Side-chain edits to a minibinder for a Streptomyces HxlR-type protein

A lysine on one helix of the target, an HTH hxlR-type domain-containing protein from Streptomyces, stood out at the binding site for meeting both the backbone and the side chains of a 67-residue minibinder. The same helix presented small alanine and valine side chains, bordered by arginines and a glutamate.

Target sequence: MTRTPLADVACSIARATDLFGDAWTALIMRDVLTGVTRFDDLAHDLGISRKVLAARLARLVEEGVLIRERYQERPPREHYRATAKGEELYPVLLALMEWGDRWYAGSAGPPARIRHLGCGRDTTPVSACAHCGEPLTVGNTTQLPGPGGRTGPGTRVLSPLLAAREG

Starting binder sequence: MTPEEKAAFRREAVEEMRAFIRRVLGPEFTGEADIDEEDMRELFRDGFFKPDTEELRLLHRLFLEDQ

Here is the predicted structure of the unmutated complex.
């Protein structure tokens, strides 16, 4: 059986993981969004080769997730900054961090904390209903078909299941 | 594929990646853009390339399985 190409899957999660299914790409975004923005600092922090880092940064710039900005003219110096598209990944990274902290943090506890500047408290993210603010769970939601849904590779069972829920 | 054909295909992929990096990041990154076959292996190992075309599946084999 030939393995299903991920690009053929009609799923927004599959599309997002085409970009972040690579462990280093998520960590590059974590670094840039938290202030580690210069090429040399990224290479040092992550401990990956400069050439491999360059390939990943090139992809993120090509995808419009990062932009390369000059912040000094003499000598020329540049850093990477997240675009609006790139900044929208931050809540996703926080959710990954919280889940990873809960299940995989070592005995010393989570490696980092998030402080909400508005209320001054250390916090964790919640996904909440855009209408009423209730936290979303497996038990209080149901998935339904959307206009972009298709039955096909990766959704052969799922898409008919969702369609049956609407009748 | 003969060993010579495999080597040529790997070289072409390396050159395509070099060109991509130079185009997007610009000329100041000529040293970092000068990736080699081992860098390509690392990119494939790490999931940078998704095996979602016949070409990418072939390259995955050529860099990681058939070396």
């Amino acid at each position: 059986m030939t393995r299903t190409p991920l690009a053929d899957v009609a799923c927004s999660i599959a599309r997002a993981t085409d970009l972040f299914g690579d462990a280093w790409t998520a960590l590059i975004m974590r670094d840039v969004l938290t202030g580690v923005t210069r090429f040399d600092d990224l290479a040092h922090d992550l401990g990956i080769s400069r050439k491999v880092l360059a390939a990943r940064l090139a992809r993120l710039v090509e995808e419009g997730v990062l932009i390369r900005e000059r912040y000094q003219e003499r000598p020329p110096r540049e850093h990477y900054r997240a675009t609006a598209k790139g900044e929208e990944l931050y809540p996703v990274l926080l959710a990954l961090m919280e889940w990873g902290d809960r299940w995989y943090a070592g005995s010393a506890g989570p490696p980092a904390r998030i402080r909400h500047l508005g209320c001054g408290r250390d916090t964790t993210p919640v996904s909440a209903c855009a209408h009423c603010g209730e936290p979303l769970t497996v038990g209080n939601t149901t998935q339904l078909p959307g206009p972009g849904g298709r039955t096909g590779p990766g959704t052969r069972v799922l898409s008919p299941l969702l369609a049956a829920r609407e009748g | 594929m003969t060993p010579e054909e495999k080597a040529a295909f790997r070289r072409e992929a390396v050159e395509e990646m070099r060109a991509f990096i130079r185009r997007v990041l610009g000329p100041e990154f000529t040293g970092e853009a000068d990736i080699d076959e081992e860098d390509m292996r690392e990119l494939f190992r790490d999931g940078f390339f998704k095996p979602d075309t016949e070409e990418l599946r072939l390259l995955h084999r050529l860099f990681l399985e058939d070396q």

All structures and outcomes here were computed, with a prediction rather than an assay deciding each comparison. Initially, the binder's first helix lay along target Ala54 to Glu62, the following loop reached target Phe39, Arg50 and the lysine, Lys51, and the second helix met target Val52 and Trp24. Each design was made from, and compared with, the best so far, called the working design.

Introducing Phe20Ile/Val24Arg into the binder greatly lowered its predicted affinity. Binder Phe20 had rested against target Ala58, Arg59 and Glu62, whereas isoleucine only grazed Ala58 and Glu62. Binder Arg24 kept the valine's neighbours, but binder Arg23 lost its salt bridge to target Glu62. Lost aromatic coverage and a new charge beside Arg23 may both have contributed.

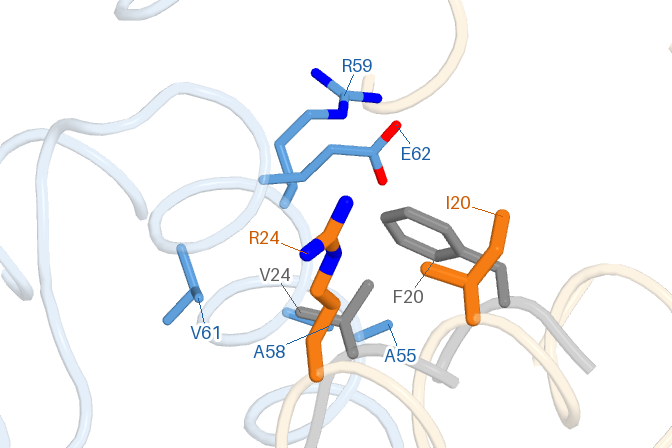
Phe20Ile/Val24Arg near target Ala58, Arg59, Val61 and Glu62, with old side chains gray, new ones orange and target residues blue. Only one of the repeated predictions is pictured each time, with dashes for its possible hydrogen bonds; the text counts only contacts that most of the models share.

For Ile21Tyr/Glu32Phe/Phe48Leu, the computed change in binding was a large decrease. Previously, binder Ile21 had touched target Ala55, binder Glu32 had paired with target Arg50, and binder Phe48 had covered target Ala55, Arg56 and Arg59. The variant could not be placed reliably on the target, leaving the cause unresolved.

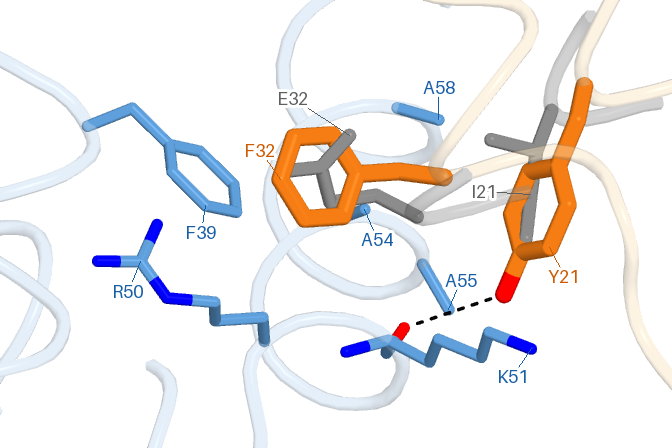
Ile21Tyr and Glu32Phe with target Phe39, Arg50, Lys51 and Ala55.

Asp34Glu/Ile35Pro/Asp46Lys sent predicted affinity sharply down. Binder positions 34 and 35 all but released target Lys51, losing a backbone hydrogen bond. Binder Lys46 gave up the aspartate's hydrogen bond to target Trp24 and salt bridge to target Arg56. Proline may have distorted the loop, and a positive charge probably sat poorly beside the arginine.

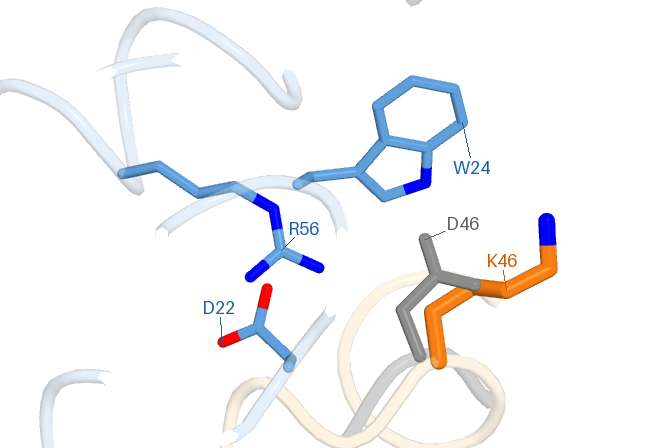
Asp46Lys with target Asp22, Trp24 and Arg56.

For the Asp52Asn variant, predicted affinity rose relative to the working design. The aspartate had touched target Ala7, while the asparagine also reached target Leu6. Removing a negative charge near target Asp18 may have let this loop settle closer. The gain came despite loss of the salt bridge from binder Asp46 to target Arg56, and the edit was carried forward.

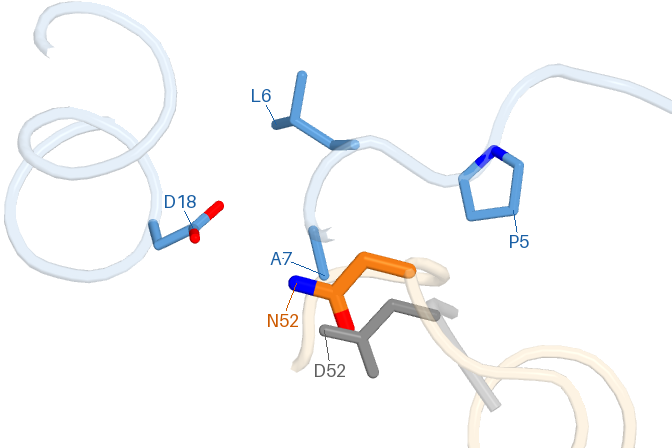
Asp52Asn with target Pro5, Leu6, Ala7 and Asp18.

After Phe29Ile/Glu32Trp, the interface was predicted to be more stable. Binder Ile29 kept the phenylalanine's contact with target Phe39. Binder Trp32 lay against target Phe39 and Arg50, as the glutamate had, but without the salt bridge. A broad indole suits both aromatic and arginine neighbours and may have outweighed that loss, although neither edit was tested alone. Both were retained.

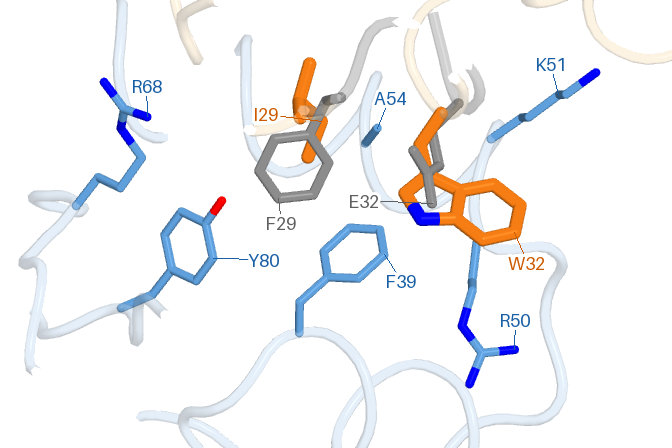
Phe29Ile/Glu32Trp with target Phe39, Arg50, Lys51 and Ala54.

The Phe20Ala/Leu25Ser/Glu28Met variant was predicted to bind far worse. Binder Phe20 and Leu25 had covered the surface around target Ala58, and binder Glu28 had formed salt bridges with target Arg68 and Arg70. No dependable arrangement of the complex emerged, possibly because so much nonpolar surface and a paired charge were removed together.

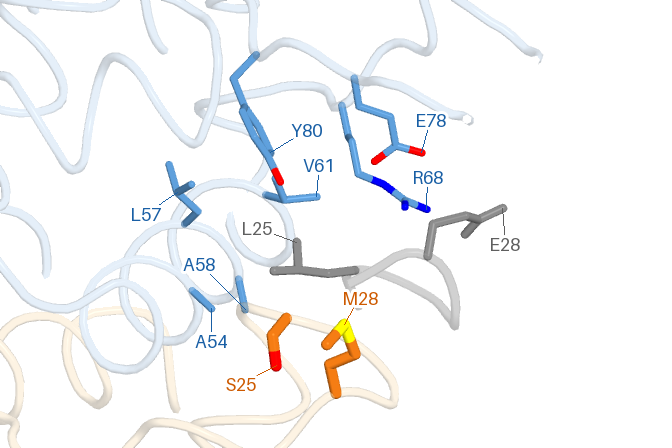
Leu25Ser and Glu28Met, laid onto the earlier design's pose, with target Ala54, Leu57, Ala58, Arg68 and Tyr80.

Introducing Phe9Lys/Thr30Ala/Leu56Asn raised the binder's predicted affinity. None of these positions made a persistent contact with the target before or after, although binder Trp32 now also reached target Lys51. The contacts offered no direct explanation, and an effect on the binder's own conformation was only a possibility. All three edits joined the working design.

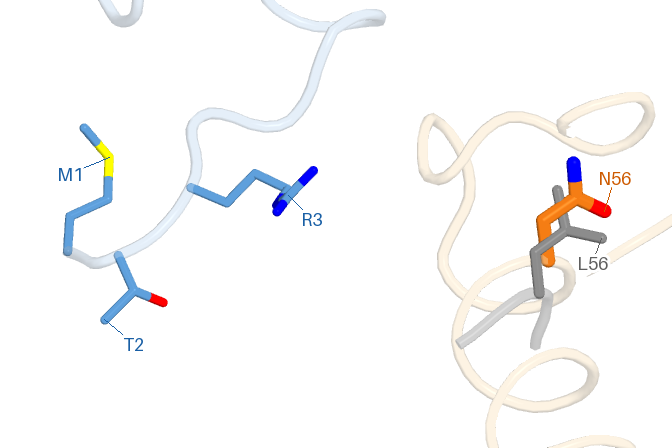
Leu56Asn with target Met1, Thr2 and Arg3.

For Leu43Phe, the computed change in binding was a decrease. The ring met target Val52 and Ala55 just as leucine had, but binder Trp32 lost target Lys51 and binder Glu42 lost target Val52. The extra bulk may have displaced its neighbours, and new salt bridges from binder Asp39 and Asp46 did not compensate.

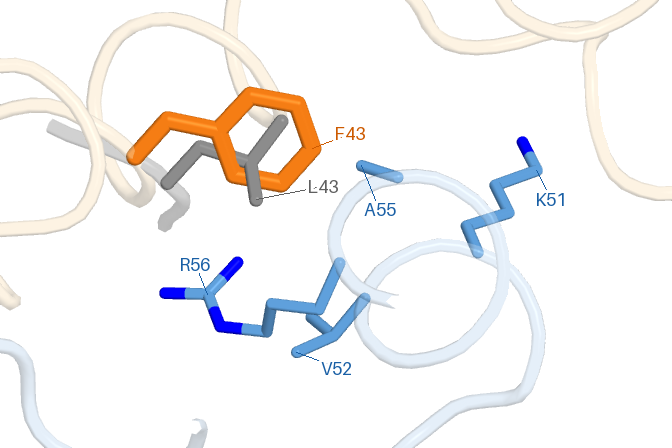
Leu43Phe with target Lys51, Val52, Ala55 and Arg56.

Glu28Asp/Trp32Phe/Ile35Phe moved predicted affinity down. Binder Asp28 lost the glutamate's salt bridge to target Arg70, and binder Phe32 held none of the tryptophan's contacts with target Phe39, Arg50 and Lys51. Binder Phe35 stayed on that lysine, but the backbone hydrogen bond from binder Asp34 disappeared. The smaller side chains at 28 and 32 may have lacked the necessary reach.

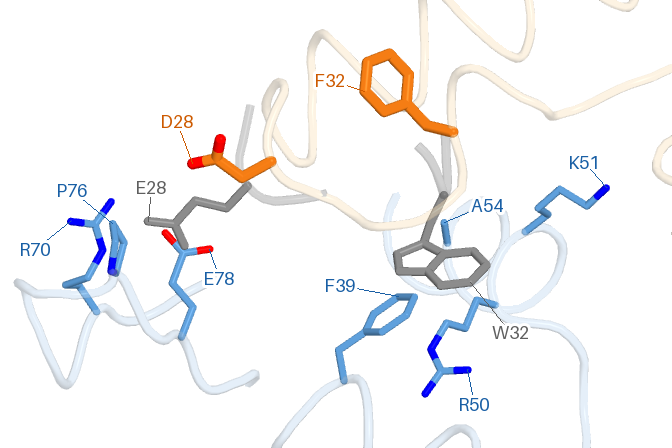
Glu28Asp and Trp32Phe with target Phe39, Arg50, Lys51, Arg70 and Pro76.

For the Phe48Leu variant, predicted affinity fell far below that of the working design. Leucine kept the contacts with target Ala55, Arg56 and Arg59, including the backbone hydrogen bond to Arg59, while binder Val24, Ile29 and Trp32 lost contacts elsewhere. The unchanged local partners did not explain so large a fall. A flat aromatic face may fit against the arginines better than a branched chain.

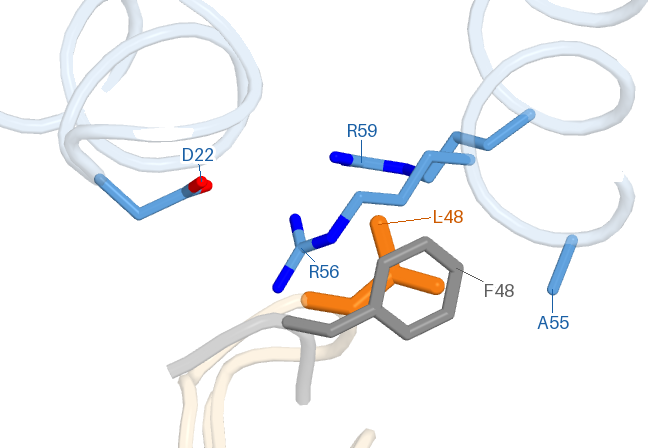
Phe48Leu with target Asp22, Ala55, Arg56 and Arg59.

After Leu43Trp, the modelled interface was much less stable. Tryptophan kept the leucine's partners, target Val52 and Ala55, but binder Ile29 left target Ala54 and binder Trp32 left target Lys51. New salt bridges again failed to offset the change. The penalty grew from phenylalanine to tryptophan, suggesting limited room at this position.

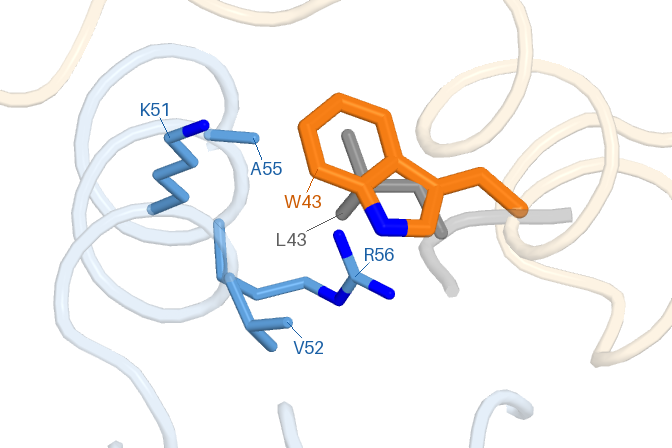
Leu43Trp with target Lys51, Val52, Ala55 and Arg56.

The Glu42Leu/Phe48Glu variant was expected to bind far worse. Binder Leu42 lost the glutamate's contact with target Val52. Binder Glu48 formed salt bridges with target Arg56 and Arg59, but gave up target Ala55 and lay near the like charge of target Asp22. Charge pairing seemed a poor substitute for the ring, though the share due to each edit was unknown.

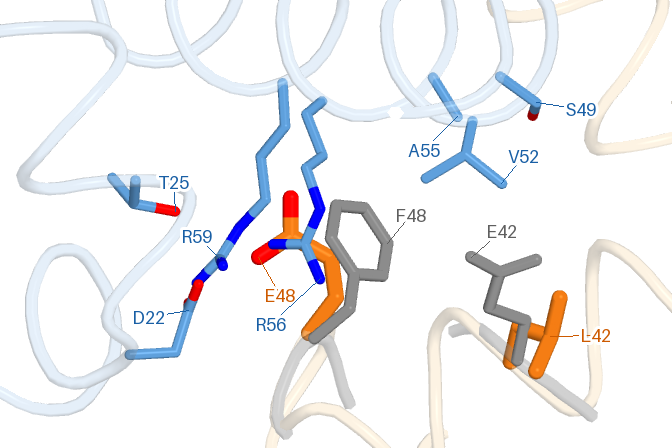
Glu42Leu/Phe48Glu with target Asp22, Val52, Ala55, Arg56 and Arg59.

Introducing Arg23Met/Glu28Leu/Ile35Met lowered predicted affinity substantially. Binder Met23 lost the salt bridge to target Glu62, and binder Leu28 lost that to target Arg70 while lying against target Pro76 and Glu78. Binder Met35 remained on target Lys51. Removing the charge pairs may have loosened the wider fit, since binder Val24, Ile29 and Trp32 also shed contacts.

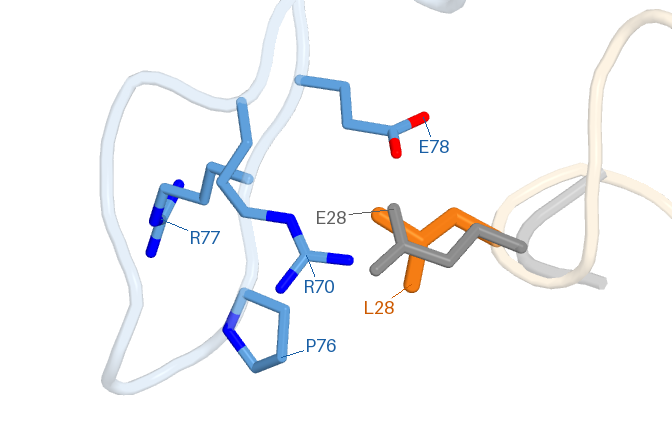
Glu28Leu with target Arg70, Pro76 and Glu78.

For Asp46Phe/Phe48Asp, the computed change in binding was a large decrease. Binder Phe46 could not make the aspartate's hydrogen bond to target Trp24 and only brushed the surface. Binder Asp48 paired with target Arg56, but lost target Ala55 and Arg59 and sat close to target Asp22. The acid and the ring apparently could not trade places.

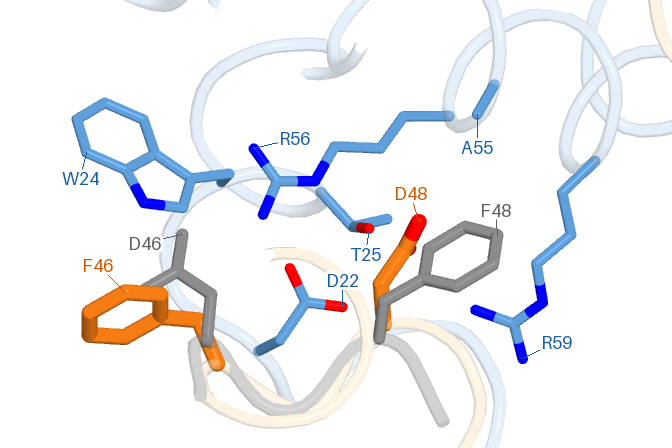
Asp46Phe/Phe48Asp with target Asp22, Trp24, Ala55, Arg56 and Arg59.

Phe20Ile/Ile35Leu brought predicted affinity down. Binder Leu35 preserved the contact with target Lys51, whereas binder Ile20 scarcely reached target Ala58 and lost target Arg59 and Glu62. As in the earlier design containing Phe20Ile, isoleucine seemed too short to span this patch, although neither design isolated the edit.

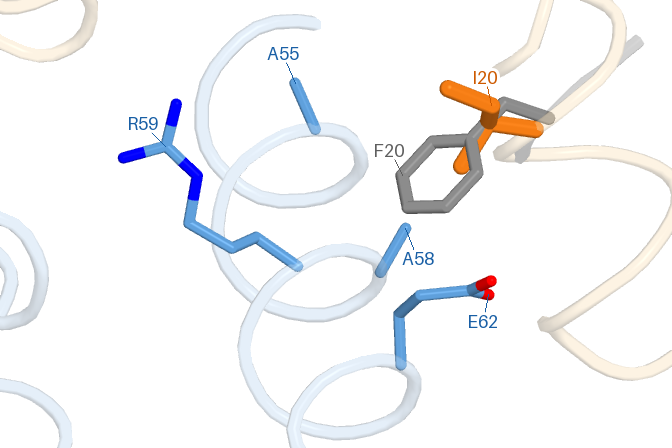
Phe20Ile with target Ala55, Ala58, Arg59 and Glu62.

For the Val24Ile/Leu25Phe/Asn52Ser variant, predicted affinity fell steeply relative to the working design. Binder Ile24 kept the valine's partners, but binder Phe25 lost target Leu57 and Ala58 and leaned on target Arg68 instead. Binder Ser52 only skimmed target Leu6 and Ala7, and lacked the hydrogen bond that Asn52 by then made to target Asp18. An oversized residue at 25 and an undersized one at 52 may both have mattered.

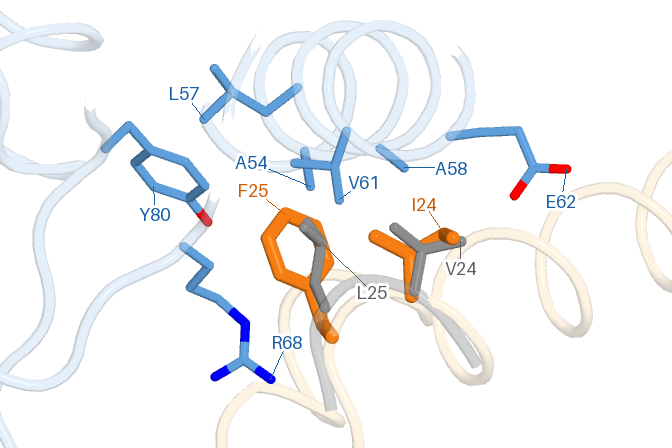
Val24Ile and Leu25Phe with target Leu57, Ala58, Val61, Arg68 and Tyr80.

After Ile35Gln/Lys50Arg, the interface was predicted to be less stable. Binder Gln35 stayed against target Lys51 and added a hydrogen bond to its backbone. Binder Arg50 exchanged the lysine's salt bridge with target Asp22 for a hydrogen bond to the backbone of target Gly21. The new bonds may not have repaid the lost charge pair or the cost of stripping water from glutamine.

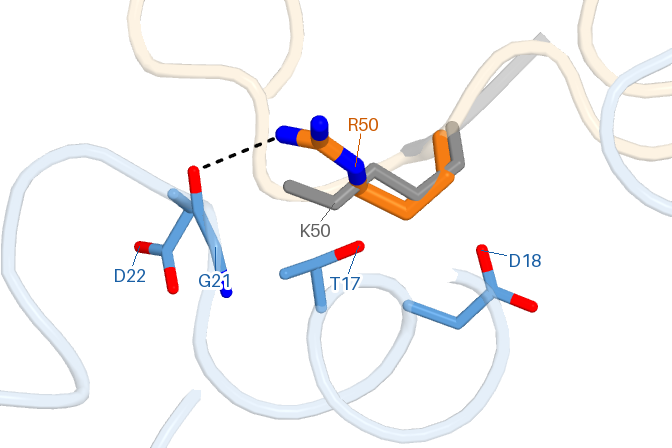
Lys50Arg with target Thr17, Asp18, Gly21 and Asp22.

The best design overall carried Phe9Lys/Phe29Ile/Thr30Ala/Glu32Trp/Asp52Asn/Leu56Asn. Its interface was modelled with confidence, and it was predicted to bind far better than the starting binder.

Final binder sequence: MTPEEKAAKRREAVEEMRAFIRRVLGPEIAGWADIDEEDMRELFRDGFFKPNTEENRLLHRLFLEDQ

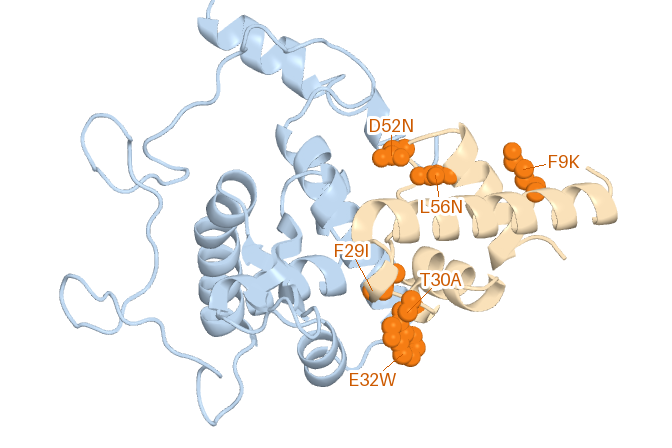
The whole final complex, with the target pale blue, the binder pale orange and side chains that differ from the start as orange spheres.

Taken together, the predictions favored closely fitted nonpolar side chains along the target helix from Lys51 to Glu62. Single edits gave the clearest evidence, supporting binder Phe48 against target Ala55, Arg56 and Arg59, and a modestly sized binder Leu43 over target Val52 and Ala55. Combined edits pointed, less certainly, to binder Phe20 and Leu25 around target Ala58, and to binder Ile29 with Trp32 in the patch around target Phe39 and Arg50. The edits at binder positions 9, 30 and 56 helped as a group without steady target contact.

Around this core, the predictions favored a neutral amide over an acid at binder position 52, near target Asp18. Combined edits also supported keeping binder Arg23, Glu28, Asp46 and Lys50 opposite target Glu62, Arg70, Trp24 and Asp22, respectively, and binder Asp34 and Ile35 against target Lys51. The predictions disfavored aromatic bulk at binder position 43, leucine or an acid at 48, and designs with smaller residues at 20. Extra salt bridges and hydrogen bonds were a poor guide, since several designs gained them while predicted binding weakened.